The target is chloroplastic 30S ribosomal protein 3 from Phaeocystis, or possibly one domain of it: MAPRFKLNILWLENELGIAIDQIQAGEQIPLTDYFFWPKSDTWDQIRQELETKPWILTKEKAQLLNATATIMNEWQNSMNKTAK

The starting design is a 94-residue minibinder: MSLKEELKEQIKELKEEIKEYKKLIKEVDFKNSFISKEEVEEQYKEAKELVATAEEEIEDMDEFMLIIMIAKIARIREMLKVLIKELKKLKKKQ

The two are predicted to dock like this:
């Protein structure tokens, strides 16, 4: 399935920035602002943003939120990481 | 201020931020940093391409296109300001 949405990731030393774009006719159009973890609850902020957008399918919202959670976990694990 | 005038101002500001960003990319040692040089150079390229597109098309944009382009530029400006801040932190540690 061709993706209609893209996560933009700012992987920084002390924070993780996430924003979502909608892809339309090859154009990346801003859908949300950047939200920054851990200074804010980024997953819930994105959930709220997606909830106000009725053209986004329920399965697409779920996929975007799962992707967000995955990246947040990966970032947090990298911050907590000791030698494997 | 009209949307075209707003877009022209946003383009001007973005160009200044791109110039500062490129300078920092050259000055920072990315060895062992959390920030990938390849990623920051890609963002530089994307910002330059957006400016070029905006300048080429601005005279033919209707109101809807202007609103979208202003939003695109605002997004890239937010990203560059964050990256400029991070690069300055890295430079100061070196």
């Amino acid at each position: 399935m061709a993706p209609r949405f893209k996560l933009n990731i700012l992987w920084l030393e002390n924070e993780l920035g996430i924003a979502i774009d909608q892809i339309q006719a090859g154009e990346q159009i801003p859908l949300t602002d950047y939200f920054f973890w851990p200074k804010s609850d980024t997953w819930d902020q994105i959930r709220q943003e997606l909830e106000t957008k009725p053209w986004i399918l329920t399965k697409e919202k779920a996929q975007l939120l799962n992707a967000t959670a995955t990246i947040m976990n990966e970032w947090q694990n990298s911050m907590n990481k000791t030698a494997k | 201020m009209s949307l075209k005038e707003e877009l022209k101002e946003q383009i001007k500001e973005l160009k200044e931020e791109i110039k500062e960003y490129k300078k920092l990319i050259k000055e920072v040692d990315f060895k062992n940093s959390f920030i990938s040089k390849e990623e920051v150079e890609e963002q530089y390229k994307e910002a330059k391409e957006l400016v070029a597109t905006a300048e080429e098309e601005i005279e033919d944009m209707d109101e809807f296109m202007l609103i979208i382009m202003i939003a695109k530029i605002a997004r890239i400006r937010e990203m560059l300001k964050v990256l400029i801040k991070e690069l300055k932190k890295l430079k100061k540690k070196q």

The site is a patch of target strands and loops. It offers nonpolar surface at L10, L12, A19, P30, Y34 and F36, among the acidic residues E13, E15, D21, E27 and D33. The binder lays helix 3 across this patch, with contacts running from A71 to K93, while its loop residue F34 rests against the target's E13 and M79. All structures and binding effects described here, however plausible, are computed and have not been measured.

The first step, E86→D, is predicted to impair binding. The binder's glutamate lies against the target's L12, close to the like charge of E15. Aspartate, one methylene shorter, loses L12 but stays near E15, and binder V82 also comes away from the target's L10. The mutation appears to give up packing without relieving the repulsion, and the starting design stands.

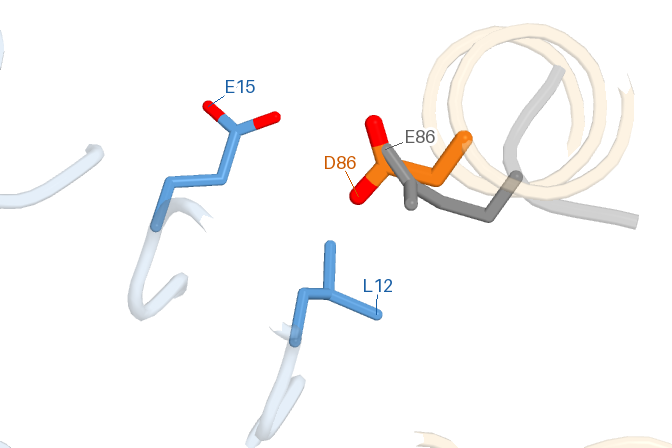
E86→D beside target L12 and E15, with the old side chain in gray, the new one in orange and target residues in blue. Only one of the repeated predictions is pictured each time, with dashes for its possible hydrogen bonds; the text goes by what most predictions agree on, which may be fewer bonds.

Reversing the charge with E86→K brings a large predicted loss. A lysine near the target's E15 might seem a natural partner, but the variant cannot be placed on the target with confidence. Evidently nearby charge is an incomplete guide to this position.

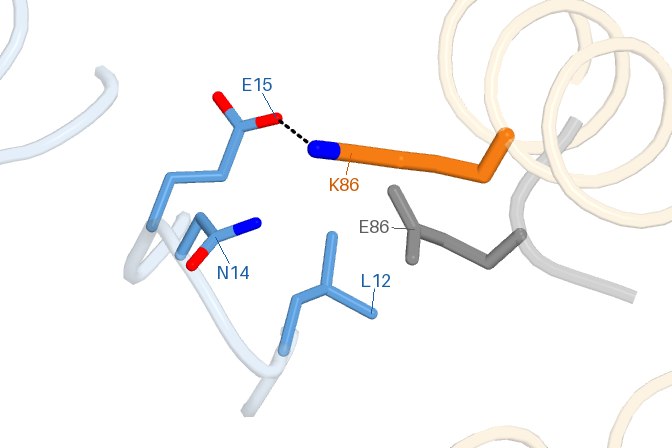
E86→K with target L12, N14 and E15.

R75→W is predicted to impair binding severely. The binder's arginine, on helix 3, lies against the target's A19, P30 and Y34, donates hydrogen bonds to the backbone of I20 and T32, and forms a salt bridge with D21. Tryptophan has ample surface but no charge and a rigid ring, and no reliable complex emerges.

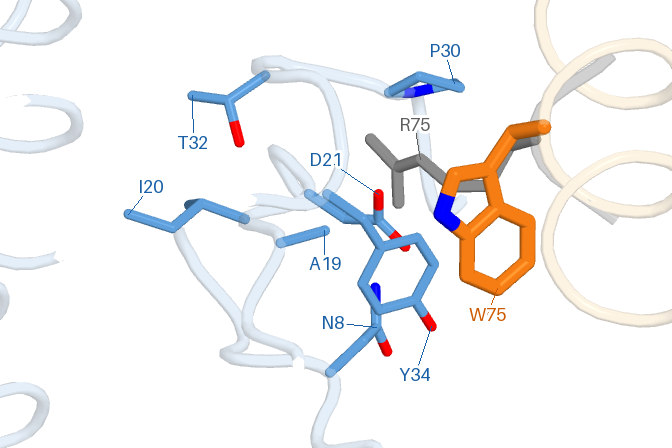
R75→W, laid onto the earlier design's pose, with target A19, I20, D21, P30, T32 and Y34.

E78→S leaves predicted binding about the same. The binder's glutamate rests on the target's Y34 but sits near the acidic D33. Serine removes that repulsion and only grazes D33, Y34 and F36, while binder V82 and L83 lose the target's L10. Relief of charge and loss of packing may cancel. The starting design is kept.

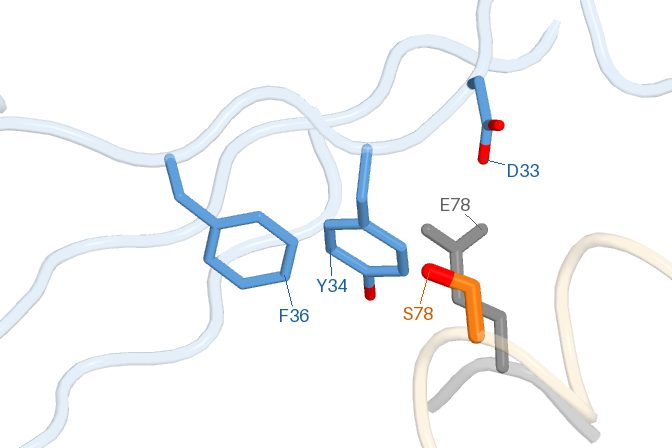
E78→S with target D33, Y34 and F36.

With R75→I the predicted loss is large, and the binder has no dependable pose. Isoleucine could in principle suit the target's A19 and P30, but it is short, branched and unable to hydrogen-bond through its side chain. Nonpolar character alone does not seem to satisfy this pocket.

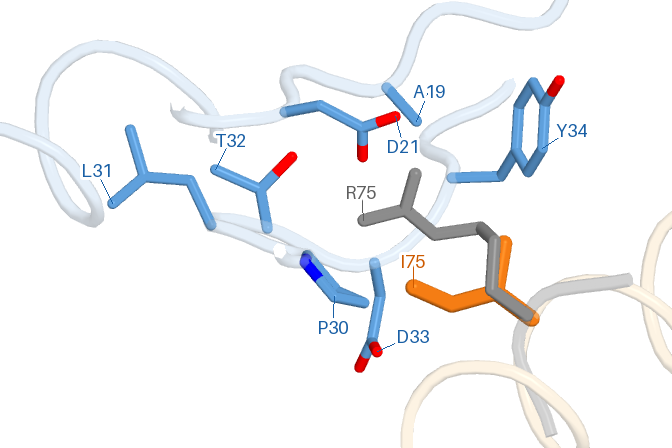
R75→I among target A19, D21, P30, T32 and Y34.

K72→T, one helical turn away, is also predicted to impair binding sharply. The binder's lysine runs along the target's P30 and ends in a salt bridge with E27. Threonine lacks both the reach and the charge, and it is less comfortable in a helix. Any of these could contribute, since the modelled complex is too uncertain to separate them.

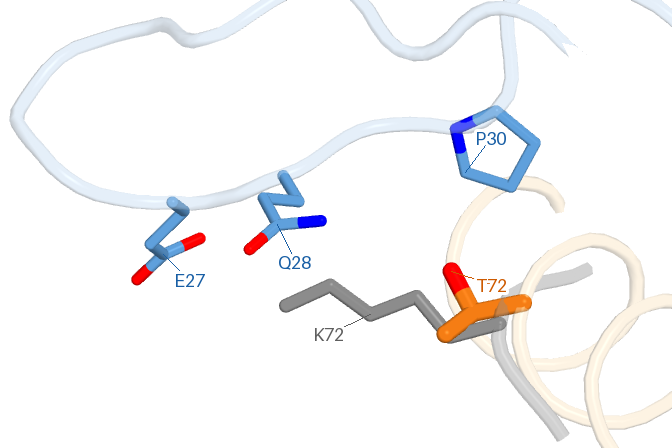
K72→T with target E27, Q28 and P30.

R75→A produces a large predicted loss, again without a trustworthy pose. Alanine suits a helix and is too small to clash, so this result suggests that the interface depends on what arginine supplies, including its bonds to the target's D21 and nearby backbone.

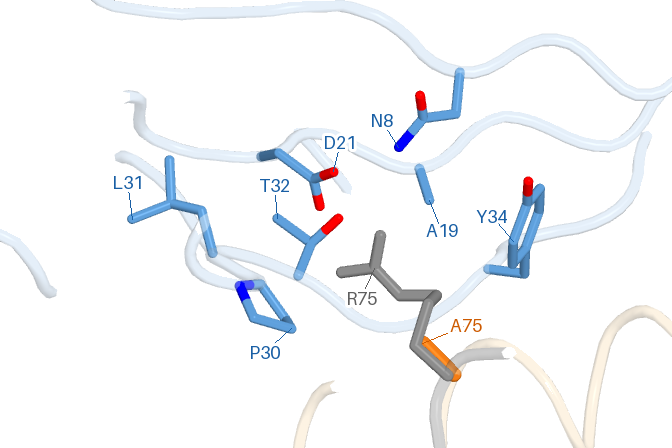
R75→A among target A19, D21, P30, T32 and Y34.

For R75→F, the prediction is heavily impaired binding. A phenyl ring might stack on the target's P30 or Y34, but it offers nothing to D21 or the backbone carbonyls that arginine engages. No convincing bound arrangement is found.

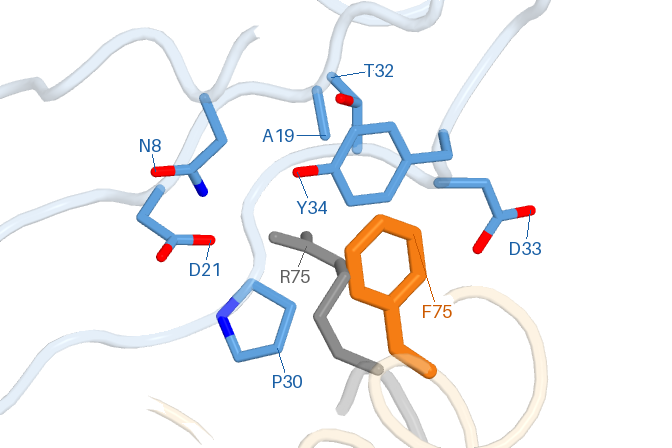
R75→F with target A19, D21, P30, T32 and Y34.

The paired mutations F34→L/M79→L give a predicted loss. In the binder's loop, leucine 34 keeps the target's E13 but no longer reaches the target's M79. On helix 3, binder L79 holds the target's L10 and adds Y34, and binder I35 picks up L12. The smaller loop residue may cost more than the new contacts return, though the effect cannot be assigned to either mutation.

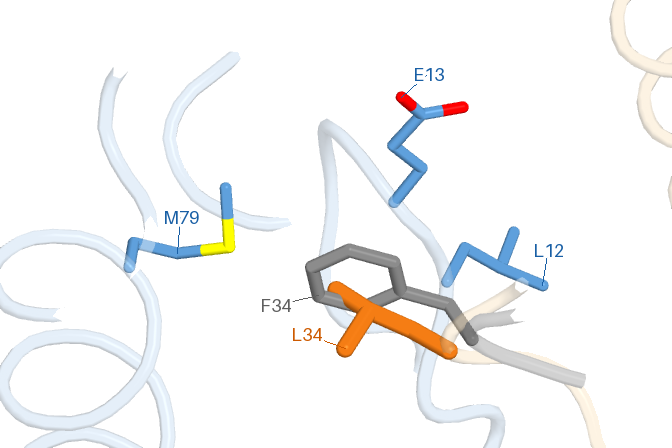
F34→L with target L12, E13 and M79.

R75→Y is predicted to impair binding greatly and leaves the docking unresolved. Tyrosine adds a hydroxyl to the ring, but a neutral hydroxyl is probably a poor substitute for a guanidinium group that serves the target's D21, I20 and T32 together. The starting design remains the best design so far.

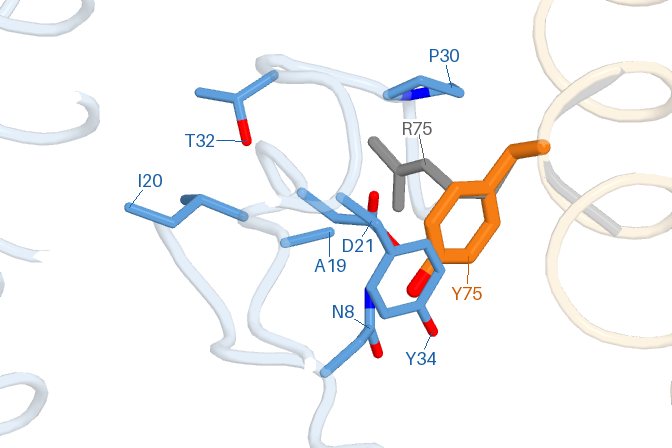
R75→Y, laid onto the earlier design's pose, with target A19, I20, D21, P30, T32 and Y34.

V82→A is predicted to improve binding. The binder's valine touches the target's L10, whereas alanine sits against F36. The neighbors adjust as well: binder E78 gains a hydrogen bond to the backbone of the target's Y34, and binder E86 gains one to the backbone of E13 while moving clear of E15. A small, helix-friendly side chain plausibly lets helix 3 settle where these bonds can form. This variant becomes the best design so far.

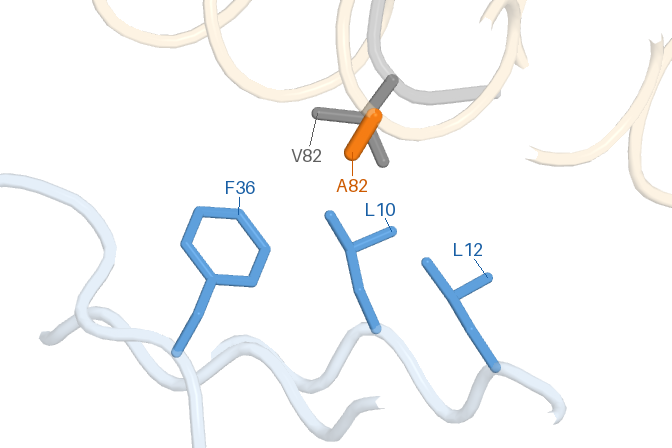
V82→A with target L10, L12 and F36.

On that background, I68→Y comes out as a predicted loss. The binder's isoleucine, at the edge of the site on helix 3, only brushes the target's I29. Tyrosine lies against I29 and hydrogen-bonds to E27, so the contacts look richer and do not explain the result. I68 stays.

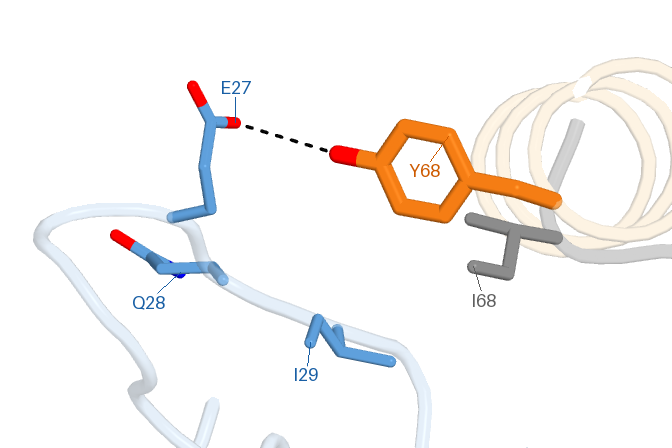
I68→Y with target E27, Q28 and I29.

Together, A71→L/K89→E yield a predicted gain. Binder L71 meets the target's P30 as alanine does, with more nonpolar surface to offer, while position 89 is only in glancing contact with the target's N14 before and after. The visible change is at binder E86, which now lies against the target's E13 and hydrogen-bonds to both the backbone and side chain of N14. Neither mutation is tested alone, so they share the credit, and both are carried forward.

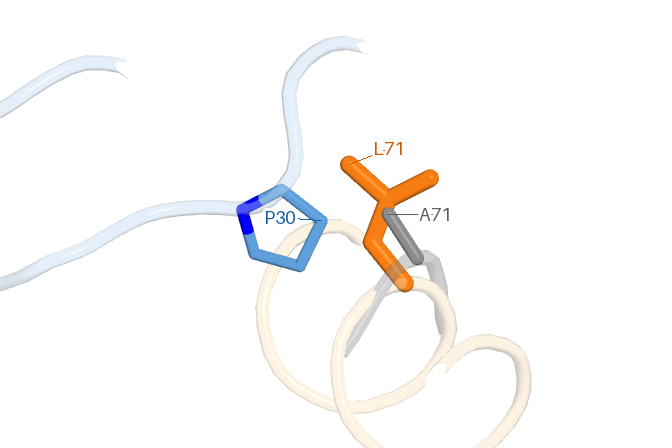
A71→L with target P30.

K85→R is predicted to improve binding. The binder's lysine, on helix 3, scarcely reaches the target's E15, but arginine forms a salt bridge with it. Its longer reach and broad charged tip probably outweigh the costs, which are closeness to the target's positive K39 and some lost packing between binder E86 and the target's N14. R85 joins A82, L71 and E89 in the best design so far.

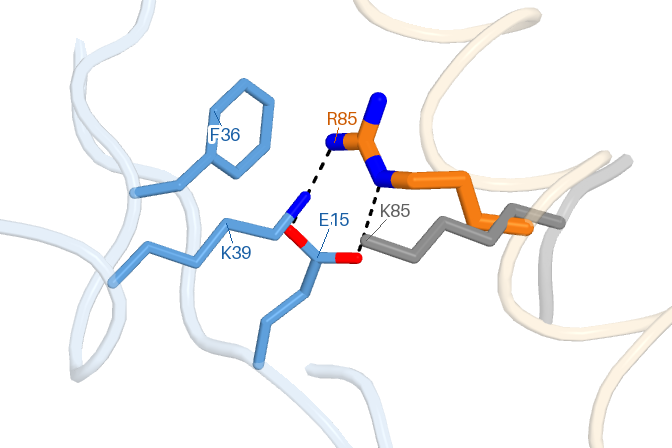
K85→R with target E15, F36 and K39.

The step I68→L/E86→Q results in a predicted loss. Binder I68 by now rests on the target's I29, and leucine does the same. Glutamine 86 escapes the like charge of the target's E13 and hydrogen-bonds to its backbone and side chain, but gives up the packing on L12 and E13 and the bonds to N14. The contacts point toward position 86, in line with the aspartate and lysine results, although L68 cannot be excluded. Neither is kept.

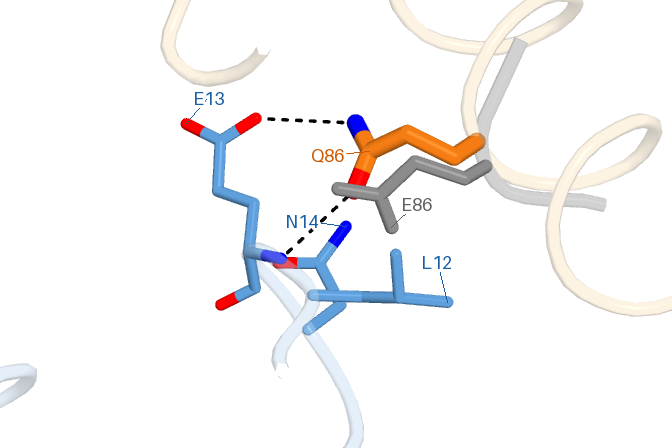
E86→Q with target L12, E13 and N14.

F34→W/R75→H is predicted to impair binding by a wide margin. In the best design so far, binder F34 nestles against the target's W11, L12, E13 and M79. Tryptophan adds a hydrogen bond to E13 but loses W11 and M79. Binder H75 retains the target's P30, Y34 and the T32 backbone bond, yet loses A19, the I20 backbone bond and the D21 salt bridge. Binder E86 also shifts toward the target's E15. The other substitutions at 75 make histidine a likely cause, but tryptophan may contribute.

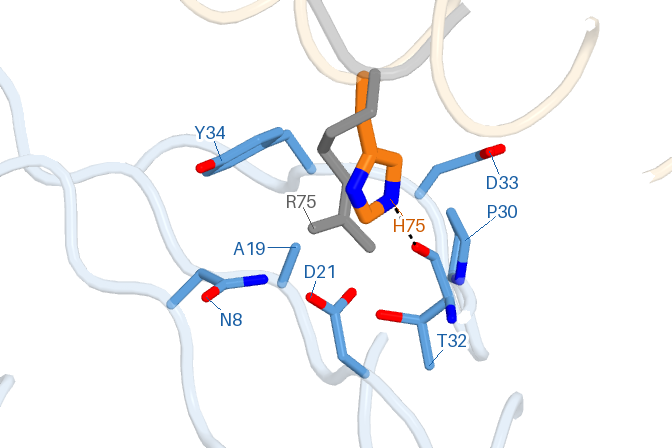
R75→H with target A19, D21, P30, T32 and Y34.

A82→E leads to a large predicted loss. The binder's glutamate keeps the target's F36 and gains a salt bridge with K39, but it comes close to the acidic E15, as does binder E86. Farther away, binder F34 trades the target's W11 and L12 for T82, and binder I68 leaves the target's I29. A long, charged side chain here seems to unseat the binder, consistent with alanine outperforming valine.

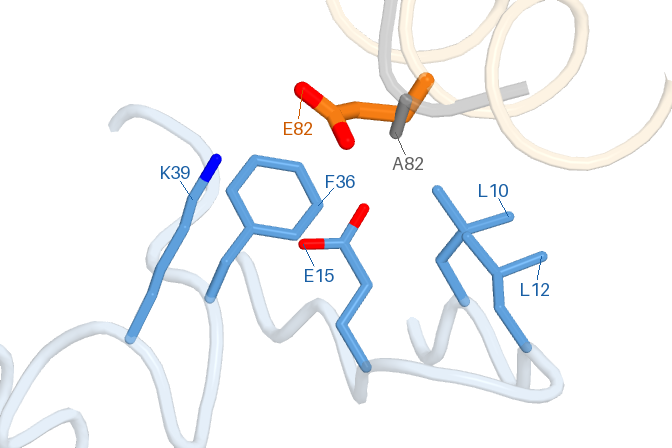
A82→E with target L10, L12, E15, F36 and K39.

The binder mutation M79→Y is predicted to impair binding. Tyrosine keeps methionine's contact with the target's L10 and adds Y34, but binder K72 loses its salt bridge to the target's E27 and binder I68 loses I29. The rigid ring may shift helix 3 enough to loosen that end of the interface, so M79 is retained.

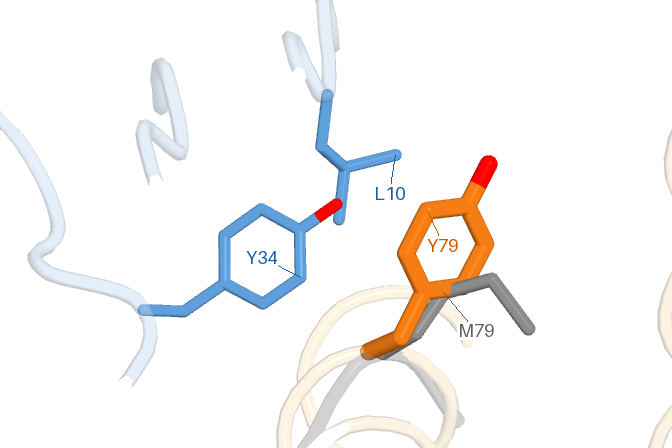
M79→Y with target L10 and Y34.

The best design overall carries A71→L/V82→A/K85→R/K89→E. It shows a large predicted gain over the starting design, and its interface is modelled with confidence.

Its sequence is: MSLKEELKEQIKELKEEIKEYKKLIKEVDFKNSFISKEEVEEQYKEAKELVATAEEEIEDMDEFMLIIMILKIARIREMLKALIRELKELKKKQ

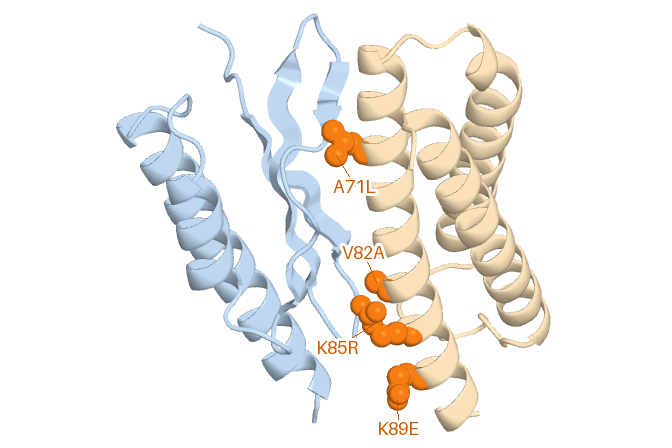
The final complex, with the target in pale blue, the binder in pale orange and the side chains that differ from the start as orange spheres.

The predictions favor a helix anchored by arginine at binder position 75, where it combines packing on the target's A19, P30 and Y34 with backbone hydrogen bonds and a salt bridge to D21. Small, aliphatic and aromatic replacements all bring large predicted losses. Long, positive side chains are also preferred at binder 72, where lysine meets the target's E27 and P30, and at binder 85, where arginine reaches E15. Yet the acidic target does not call for positive charge everywhere. Binder 86 does best as glutamate, which lies on the target's L12 and bonds to the E13–N14 loop, and shortening it or reversing its charge is disfavored.

Between these polar contacts, the predictions favor nonpolar side chains of the right size: alanine at binder 82 against the target's F36, flexible methionine at 79 against L10, and isoleucine at 68 against I29. Leucine at 71 is supported only together with glutamate at 89, and phenylalanine in the loop at 34 is challenged only in paired mutations. Binder 78 tolerates serine in the starting design. The changes to avoid are glutamate at 82, threonine at 72 and tyrosine at 68 or 79. More generally, a new local contact is no assurance of a predicted gain, especially when it costs contacts elsewhere along the helix.